Substitutions in an antibody Fv directed at ribosomal protein mL49

The target is large ribosomal subunit protein mL49 from Schizosaccharomyces.

Target sequence (residues cited without a prefix): MLFTRNCFGVLRHYSTGTSKSLPFIISRSKTANFPVYIDYKSGGNQVQTIIRRIEGDDNALLKKLITDLGISQADASINRLTKQISIKGNHSQRVKEWIQNHGF

Starting Fv (heavy chain H: and light chain L:, each numbered sequentially): VH: EVKLHQSGAELVNPGASVKISCKAPGYIFTSHPMEWVKQRPGHGLEWIGEIFAKFGNINYNEKFKDKATFTADTSSNTAYMQLSSLTSDDSAVYYCAKLNGNYWGQGTTVTVSS VL: DIELTQSPSSMYASLGERVTITCKASQDVYNFLNWFQQKPGKSPKTLIYHASNLADGVPSRFSGSGSGQDYSLIISSLEFEDMGIYYCLQDFDTPYTFGGGTKLELK

Computed backbone of the complex, before any changes:
């Protein structure tokens, strides 16, 4: 198992925690990984990108995220029981970069 | 100092086109959208749009969709904005920027002769 | 489009004075509100991002506050080098929009 040694090496992207002024937060996993996962539905025909560990205003987070990534509102949703965002398709790399660029 | 380098000033005739370049360090170029901004005296700052070259996303401010065209060359870490059908209203300083990344180009002055 | 209204449009202030510049958005921008300084003949420089975060290399006399539709840039003790024009920008929703600017002049 590898920790990224780069927690200190991403200083050009604003340090982790600089987005604490935002009305929402996405927290890294206990191993400092992005909480972004690929889920396969219905026999593997459908791929979704799942974002976990969301706190705060998840509606504002969703709106900003889909605007920035150019994702149709019809392709993204929030599960209110789990507080997870689901996006149709495989957007994991784009979402991870988006999270990093916003200081999460 | 200047983290983004833009092409030099342009003096052009009405009806012509210009293409402004903006070169970024590779790390910056690939990890953030490039924003384009217009500044005229008396009109403040206006967002023209953005291009995220890595993923091919382009967003235009509707006001500029028939004026500006964005392209990028990832092999040279250079973004381009072409302005077409130039008029005196297009005379301005144009900036490229990484708005969340605290980087601005030095500006490119375009002067459309009367 | 989200309109940003800055106040005042211009002001005079003395060295050492506390200066407050406001930016009111036509709708909630969820703290995606940024502040820039521009000196004559220079590119804009980021001061504050995400409402209250100080950009690298910016003196600690600058701070930002606010939420929802109402945001402020504060200079705790004005210095000569702080003269220039200050802009707010919302980057919550496209088109991104700037405020009209606030010209800060030495009294």
């Amino acid at each position: 198992m590898l920790f990224t040694r780069n927690c200190f090496g991403v200083l050009r992207h604003y340090s982790t925690g600089t987005s604490k002024s935002l009305p929402f937060i996405i927290s890294r996993s206990k191993t400092a990984n992005f909480p972004v996962y690929i889920d396969y539905k219905s026999g593997g025909n459908q791929v979704q990108t799942i974002i976990r560990r969301i706190e705060g205003d998840d509606n504002a987070l969703l709106k900003k995220l889909i605007t920035d990534l150019g994702i149709s509102q019809a392709d993204a949703s929030i599960n209110r029981l789990t507080k997870q965002i689901s996006i149709k398709g495989n957007h994991s790399q784009r979402v991870k970069e988006w999270i990093q660029n916003h200081g999460f | 100092e200047v983290k983004l380098h833009q092409s030099g000033a342009e003096l052009v005739n009405p009806g012509a086109s210009v293409k402004i370049s903006c070169k970024a360090p590779g790390y910056i170029f690939t990890s953030h959208p490039m924003e384009w901004v217009k500044q005229r005296p008396g009109h403040g700052l206006e967002w023209i749009g953005e291009i995220f070259a890595k993923f091919g996303n382009i967003n235009y401010n509707e006001k500029f969709k028939d004026k500006a065209t964005f392209t990028a060359d990832t092999s040279s870490n250079t973004a381009y904005m072409q302005l077409s059908s130039l008029t005196s209203d297009d005379s301005a300083v144009y900036y490229c920027a990484k708005l969340n990344g605290n980087y601005w180009g030095q500006g490119t002055t375009v002067t459309v002769s009367s | 489009d989200i309109e940003l209204t800055q106040s005042p449009s211009s002001m005079y202030a003395s060295l050492g004075e506390r200066v407050t510049i406001t930016c009111k958005a036509s709708q909630d921008v969820y703290n995606f509100l940024n502040w820039f300084q521009q000196k004559p003949g220079k590119s804009p420089k980021t001061l504050i991002y995400h409402a209250s975060n100080l950009a690298d290399g910016v003196p600690s006399r600058f701070s930002g506050s606010g939420s929802g539709q109402d945001y402020s840039l504060i200079i705790s003790s004005l210095e000569f080098e702080d003269m220039g024009i200050y802009y707010c920008l919302q980057d919550f929703d496209t088109p991104y929009t700037f405020g009209g600017g606030t010209k800060l002049e030495l009294k």

All structures and binding outcomes described here come from computation, and none has been measured.

1. Introducing L:D91Q gives a predicted improvement in binding over the starting design. This CDR-L3 residue hydrogen-bonds to target Lys64 through its backbone, whether it is Asp or Gln, and the neighbouring L:Phe92 gains contact with Ala60. The benefit may be indirect, perhaps a small adjustment of the loop once the charge is removed. The variant becomes the reference.

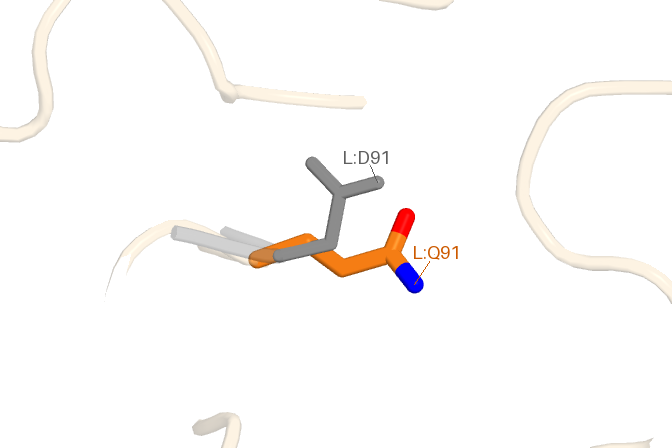
L:D91Q, with the old side chain gray and the new one orange; target residues, blue in the close-ups, are too distant to appear here. Each close-up shows one of several predicted models, with close polar atoms joined by dashes; a bond that most other predictions lack is treated as absent in the text.

2. The H:N57W variant is predicted to bind less tightly than the reference. In CDR-H2, H:Asn57 hydrogen-bonds to Arg94 and the backbone of Asp68, whereas Trp lies against Leu69 and Gly70. The added packing apparently does not repay the lost polar bonds, and Asn stays.

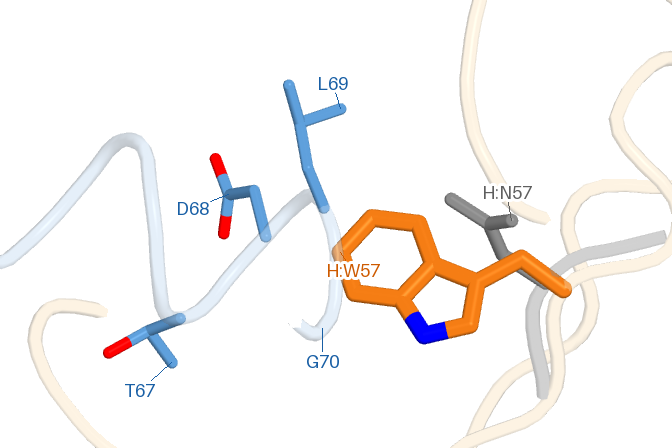
H:N57W near target Thr67, Asp68, Leu69 and Gly70, with the old binder laid onto the new pose.

3. The L:Q91S variant's predicted binding parallels that of the reference. Ser preserves the backbone hydrogen bond to Lys64. Since a short and a long neutral side chain serve alike, the earlier gain may owe more to removing Asp than to adding Gln. Gln is retained.

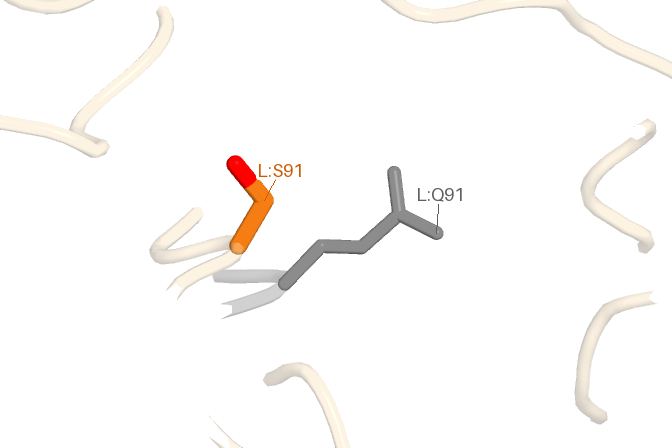
L:Q91S, with no target residue near enough to be drawn.

4. Introducing H:S31T produces essentially no shift in predicted binding. This CDR-H1 position hydrogen-bonds to Asn101 through its backbone in both designs, and the extra methyl group of Thr finds no new partner. The reference is unchanged.

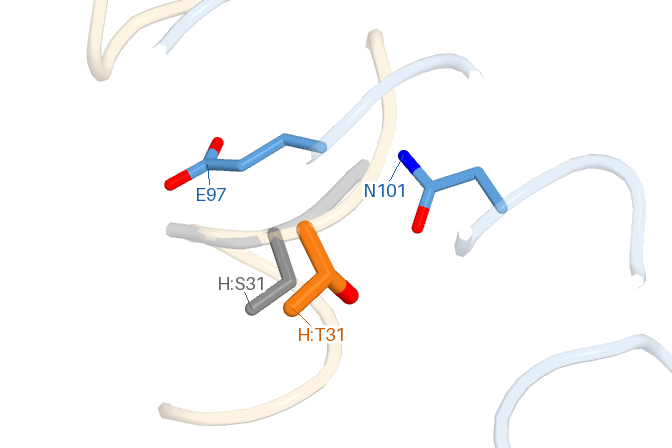
H:S31T beside target Glu97 and Asn101.

5. The L:F32E variant is predicted to bind far less tightly than the reference. The ring of L:Phe32 in CDR-L1 sits against Leu22, Phe24, Lys64 and His102, bridging a target loop and the helical surface. With Glu, the complex cannot be modelled reliably. Losing the ring and placing a charge in this largely nonpolar site are the likely causes, and Phe stays.

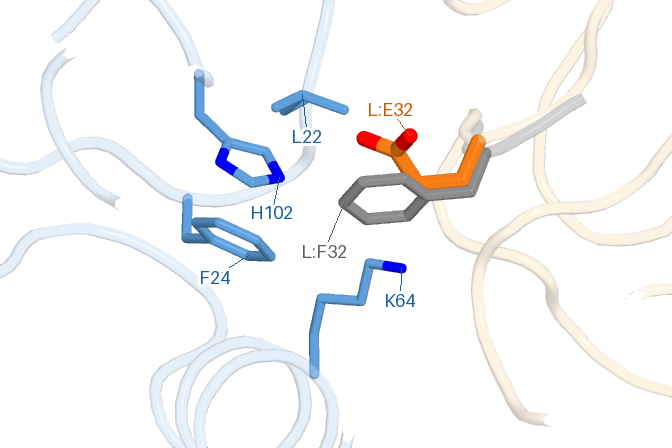
L:F32E laid onto the earlier pose, among target Leu22, Phe24, Lys64 and His102.

6. The L:L54W variant matches the reference in predicted binding. Neither Leu nor Trp at this CDR-L2 position makes lasting contact with the target, so the larger side chain appears to have nothing to engage. It is not carried forward.

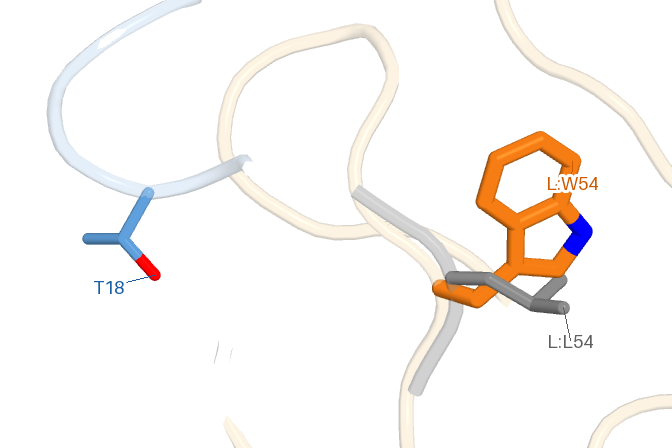
L:L54W with target Thr18.

7. Introducing L:D93L leaves predicted binding about the same. L:Asp93 in CDR-L3 contacts Lys63 and forms a salt bridge with it. Leu instead makes nonpolar contact with Lys63 and Thr67, while L:Phe92 gains a backbone hydrogen bond to Lys64. These gains may offset the lost ion pair, or that pair may contribute little. Asp is retained.

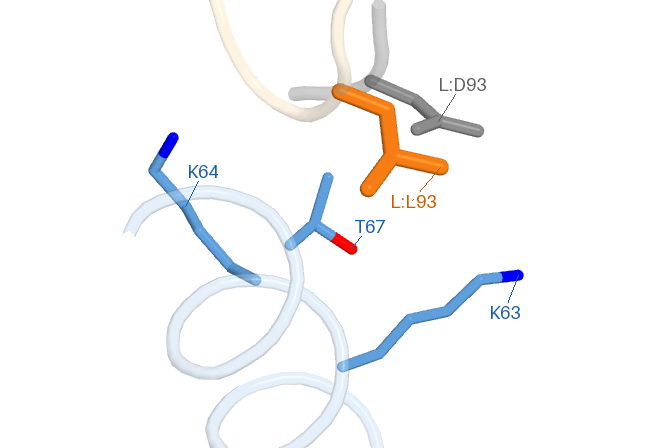
L:D93L near target Lys63, Lys64 and Thr67, with the old binder laid onto the new pose.

8. The H:F55Y variant is predicted to bind more tightly than the reference. H:Phe55 in CDR-H2 rests against Gln93, Arg94 and Glu97 on a target helix. Tyr gives up the Gln93 contact but stays against Arg94 and hydrogen-bonds to Glu97. A hydroxyl paired with this carboxylate plausibly explains the gain, and the variant becomes the reference.

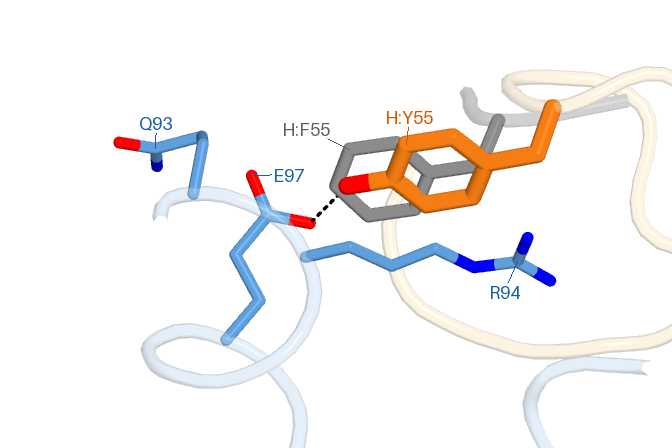
H:F55Y beside target Gln93, Arg94 and Glu97.

9. The H:N57Q variant outperforms the reference in predicted binding. In the current reference, H:Asn57 hydrogen-bonds only to Arg94. Gln keeps that bond and also reaches the Asp68 backbone, as Asn did in an earlier model. The extra methylene probably lets the amide span both partners more easily. Gln is carried forward.

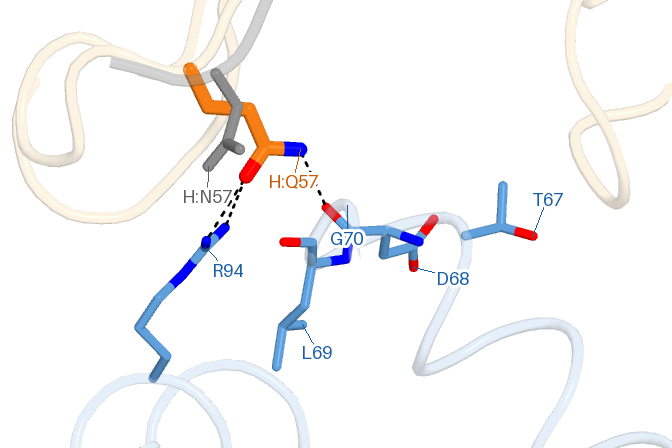
H:N57Q with target Arg94 and the stretch from Thr67 to Gly70.

10. Introducing H:Y55G+L:Y30K+L:N31D causes a large decline in predicted binding. In the reference, H:Tyr55 engages Arg94 and Glu97. In CDR-L1, L:Tyr30 lies against Pro23 and Ala60, while L:Asn31 contacts Leu22 and hydrogen-bonds to the Ser21 backbone. No dependable model of the variant complex emerges. Removing aromatic rings and adding charges may both contribute, but the loss cannot be assigned to one substitution, and none is kept.

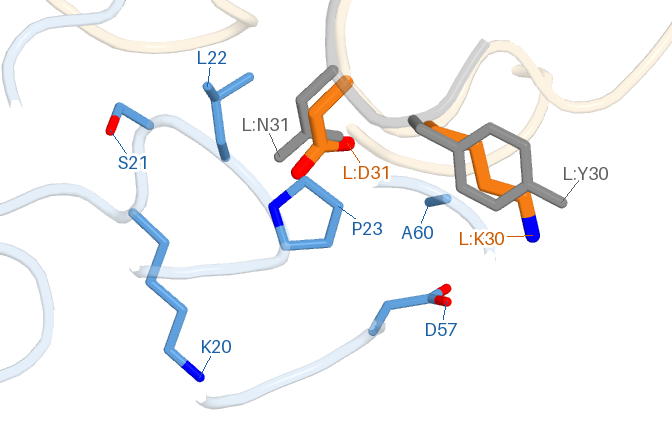
L:Y30K and L:N31D laid onto the earlier pose, near target Lys20 to Pro23, Asp57 and Ala60.

11. The H:S31I+H:H32Y+L:F92W variant is predicted to bind more tightly than the reference. In CDR-H1, H:Ile31 loses the backbone hydrogen bond to Asn101 and only grazes that residue, while H:Tyr32 rests against it as His did. L:Trp92 keeps the contacts of Phe with Lys63 and Lys64, adding Ala60 and a backbone hydrogen bond to Lys64. L:His50 in CDR-L2 also gains contact with His102. The broader indole is a plausible contributor, but its effect is not isolated. All three substitutions enter the reference.

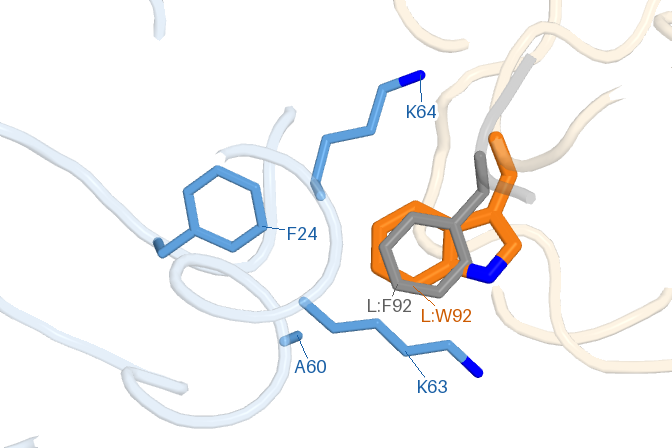
L:F92W among target Phe24, Ala60, Lys63 and Lys64.

12. The H:Q57R variant underperforms the reference in predicted binding. Arg hydrogen-bonds to the backbones of Thr67 and Asp68 and contacts Leo69's side of the site, but it loses the bond that Gln makes to Arg94 and brings a positive charge close to that residue. The lost bond and the repulsion probably outweigh the new contacts, and Gln stays.

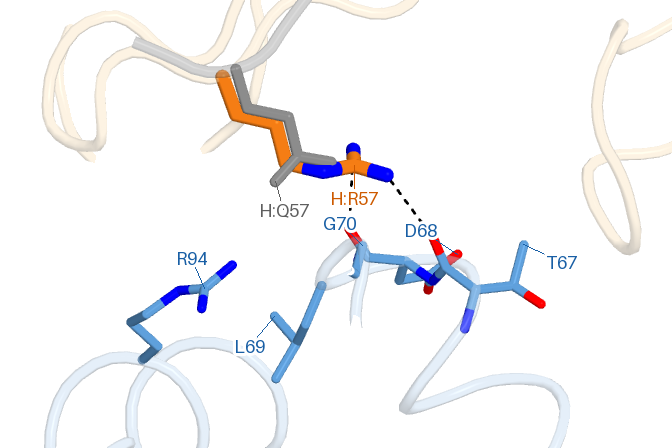
H:Q57R near target Thr67 to Gly70 and Arg94.

13. Introducing H:Q57V lowers predicted binding. The short, nonpolar Val side chain can reproduce neither hydrogen bond of Gln and only brushes Arg94. Val, Trp and Arg all lack the bond to Arg94, which suggests that it is central to this position. Gln is again retained.

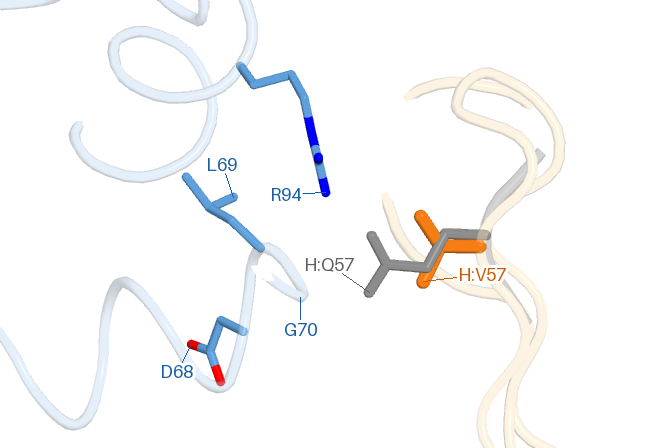
H:Q57V with target Asp68, Leu69, Gly70 and Arg94.

14. The H:Y32F+L:Y30W+L:D93P variant is predicted to bind less tightly than the reference. H:Phe32 maintains contact with Asn101, and L:Trp30 adds Asp57 to the Pro23 and Ala60 contacts of Tyr. L:Asp93, which in this reference only skims Thr67, gives way to a Pro with no persistent contact, while L:Trp92 gains Phe24. These contacts do not explain the decline. Pro may strain CDR-L3, but it is not tested alone, and the set is dropped.

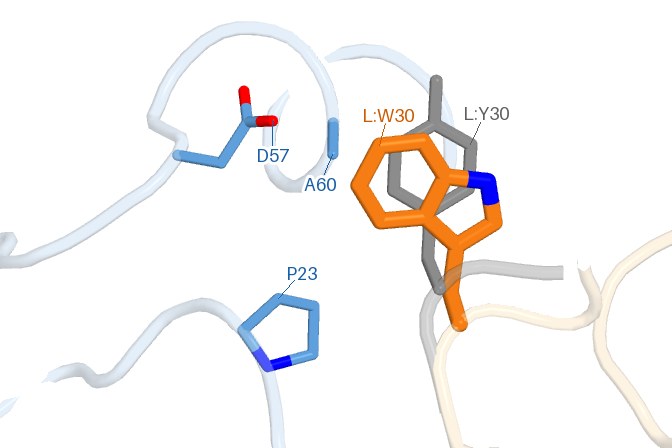
L:Y30W beside target Pro23, Asp57 and Ala60.

15. The L:N53S variant's predicted binding is comparable to that of the reference. L:Asn53 in CDR-L2 hydrogen-bonds to Ser21, which the shorter Ser scarcely reaches. This bond therefore seems to contribute little, and the reference is unchanged.

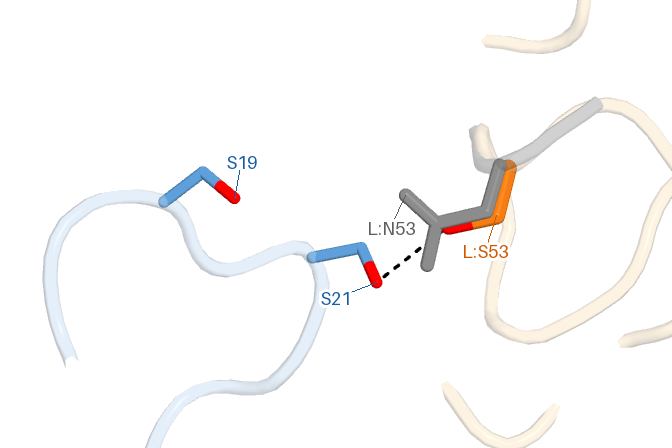
L:N53S near target Ser19 and Ser21.

The best design overall is variant 11, which differs from the start by H:S31I+H:H32Y+H:F55Y+H:N57Q+L:D91Q+L:F92W. It is predicted to bind far better than the starting Fv, and its interface is modelled with confidence.

Final sequence: VH: EVKLHQSGAELVNPGASVKISCKAPGYIFTIYPMEWVKQRPGHGLEWIGEIFAKYGQINYNEKFKDKATFTADTSSNTAYMQLSSLTSDDSAVYYCAKLNGNYWGQGTTVTVSS VL: DIELTQSPSSMYASLGERVTITCKASQDVYNFLNWFQQKPGKSPKTLIYHASNLADGVPSRFSGSGSGQDYSLIISSLEFEDMGIYYCLQQWDTPYTFGGGTKLELK

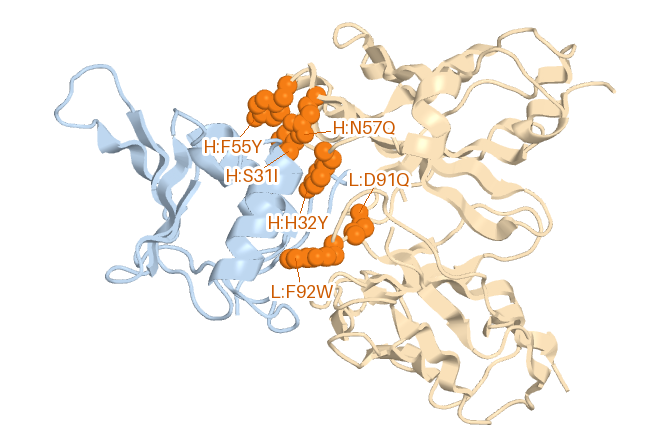
The final complex, with the target pale blue, the binder pale orange and side chains that differ from the start as orange spheres.

Against this target, the predictions favor aromatic packing from the light chain and well-matched polar groups from CDR-H2. L:Phe32 fills the site formed by Leu22, Phe24, Lys64 and His102, flanked by L:Tyr30 against Pro23 and Ala60 and by L:Trp92 against Ala60, Lys63 and Lys64. L:Asn31 and L:His50 hold Ser21 and Leu22. At L:91, which binds through its backbone, neutral Gln or Ser is preferred to Asp.

On the heavy chain, the predictions favor Tyr at H:55, to rest against Arg94 and hydrogen-bond to Glu97, and a neutral amide at H:57 long enough to link Arg94 with the Asp68 backbone. H:Lys54 forms a salt bridge with Glu97 and H:Tyr32 covers Asn101, although neither is varied alone. H:31, L:53, L:54 and L:93 tolerate the single substitutions tried. The changes to avoid are an acid in place of L:Phe32, a positive or hydrophobic side chain at H:57, and the combined loss of H:Tyr55, L:Tyr30 and L:Asn31.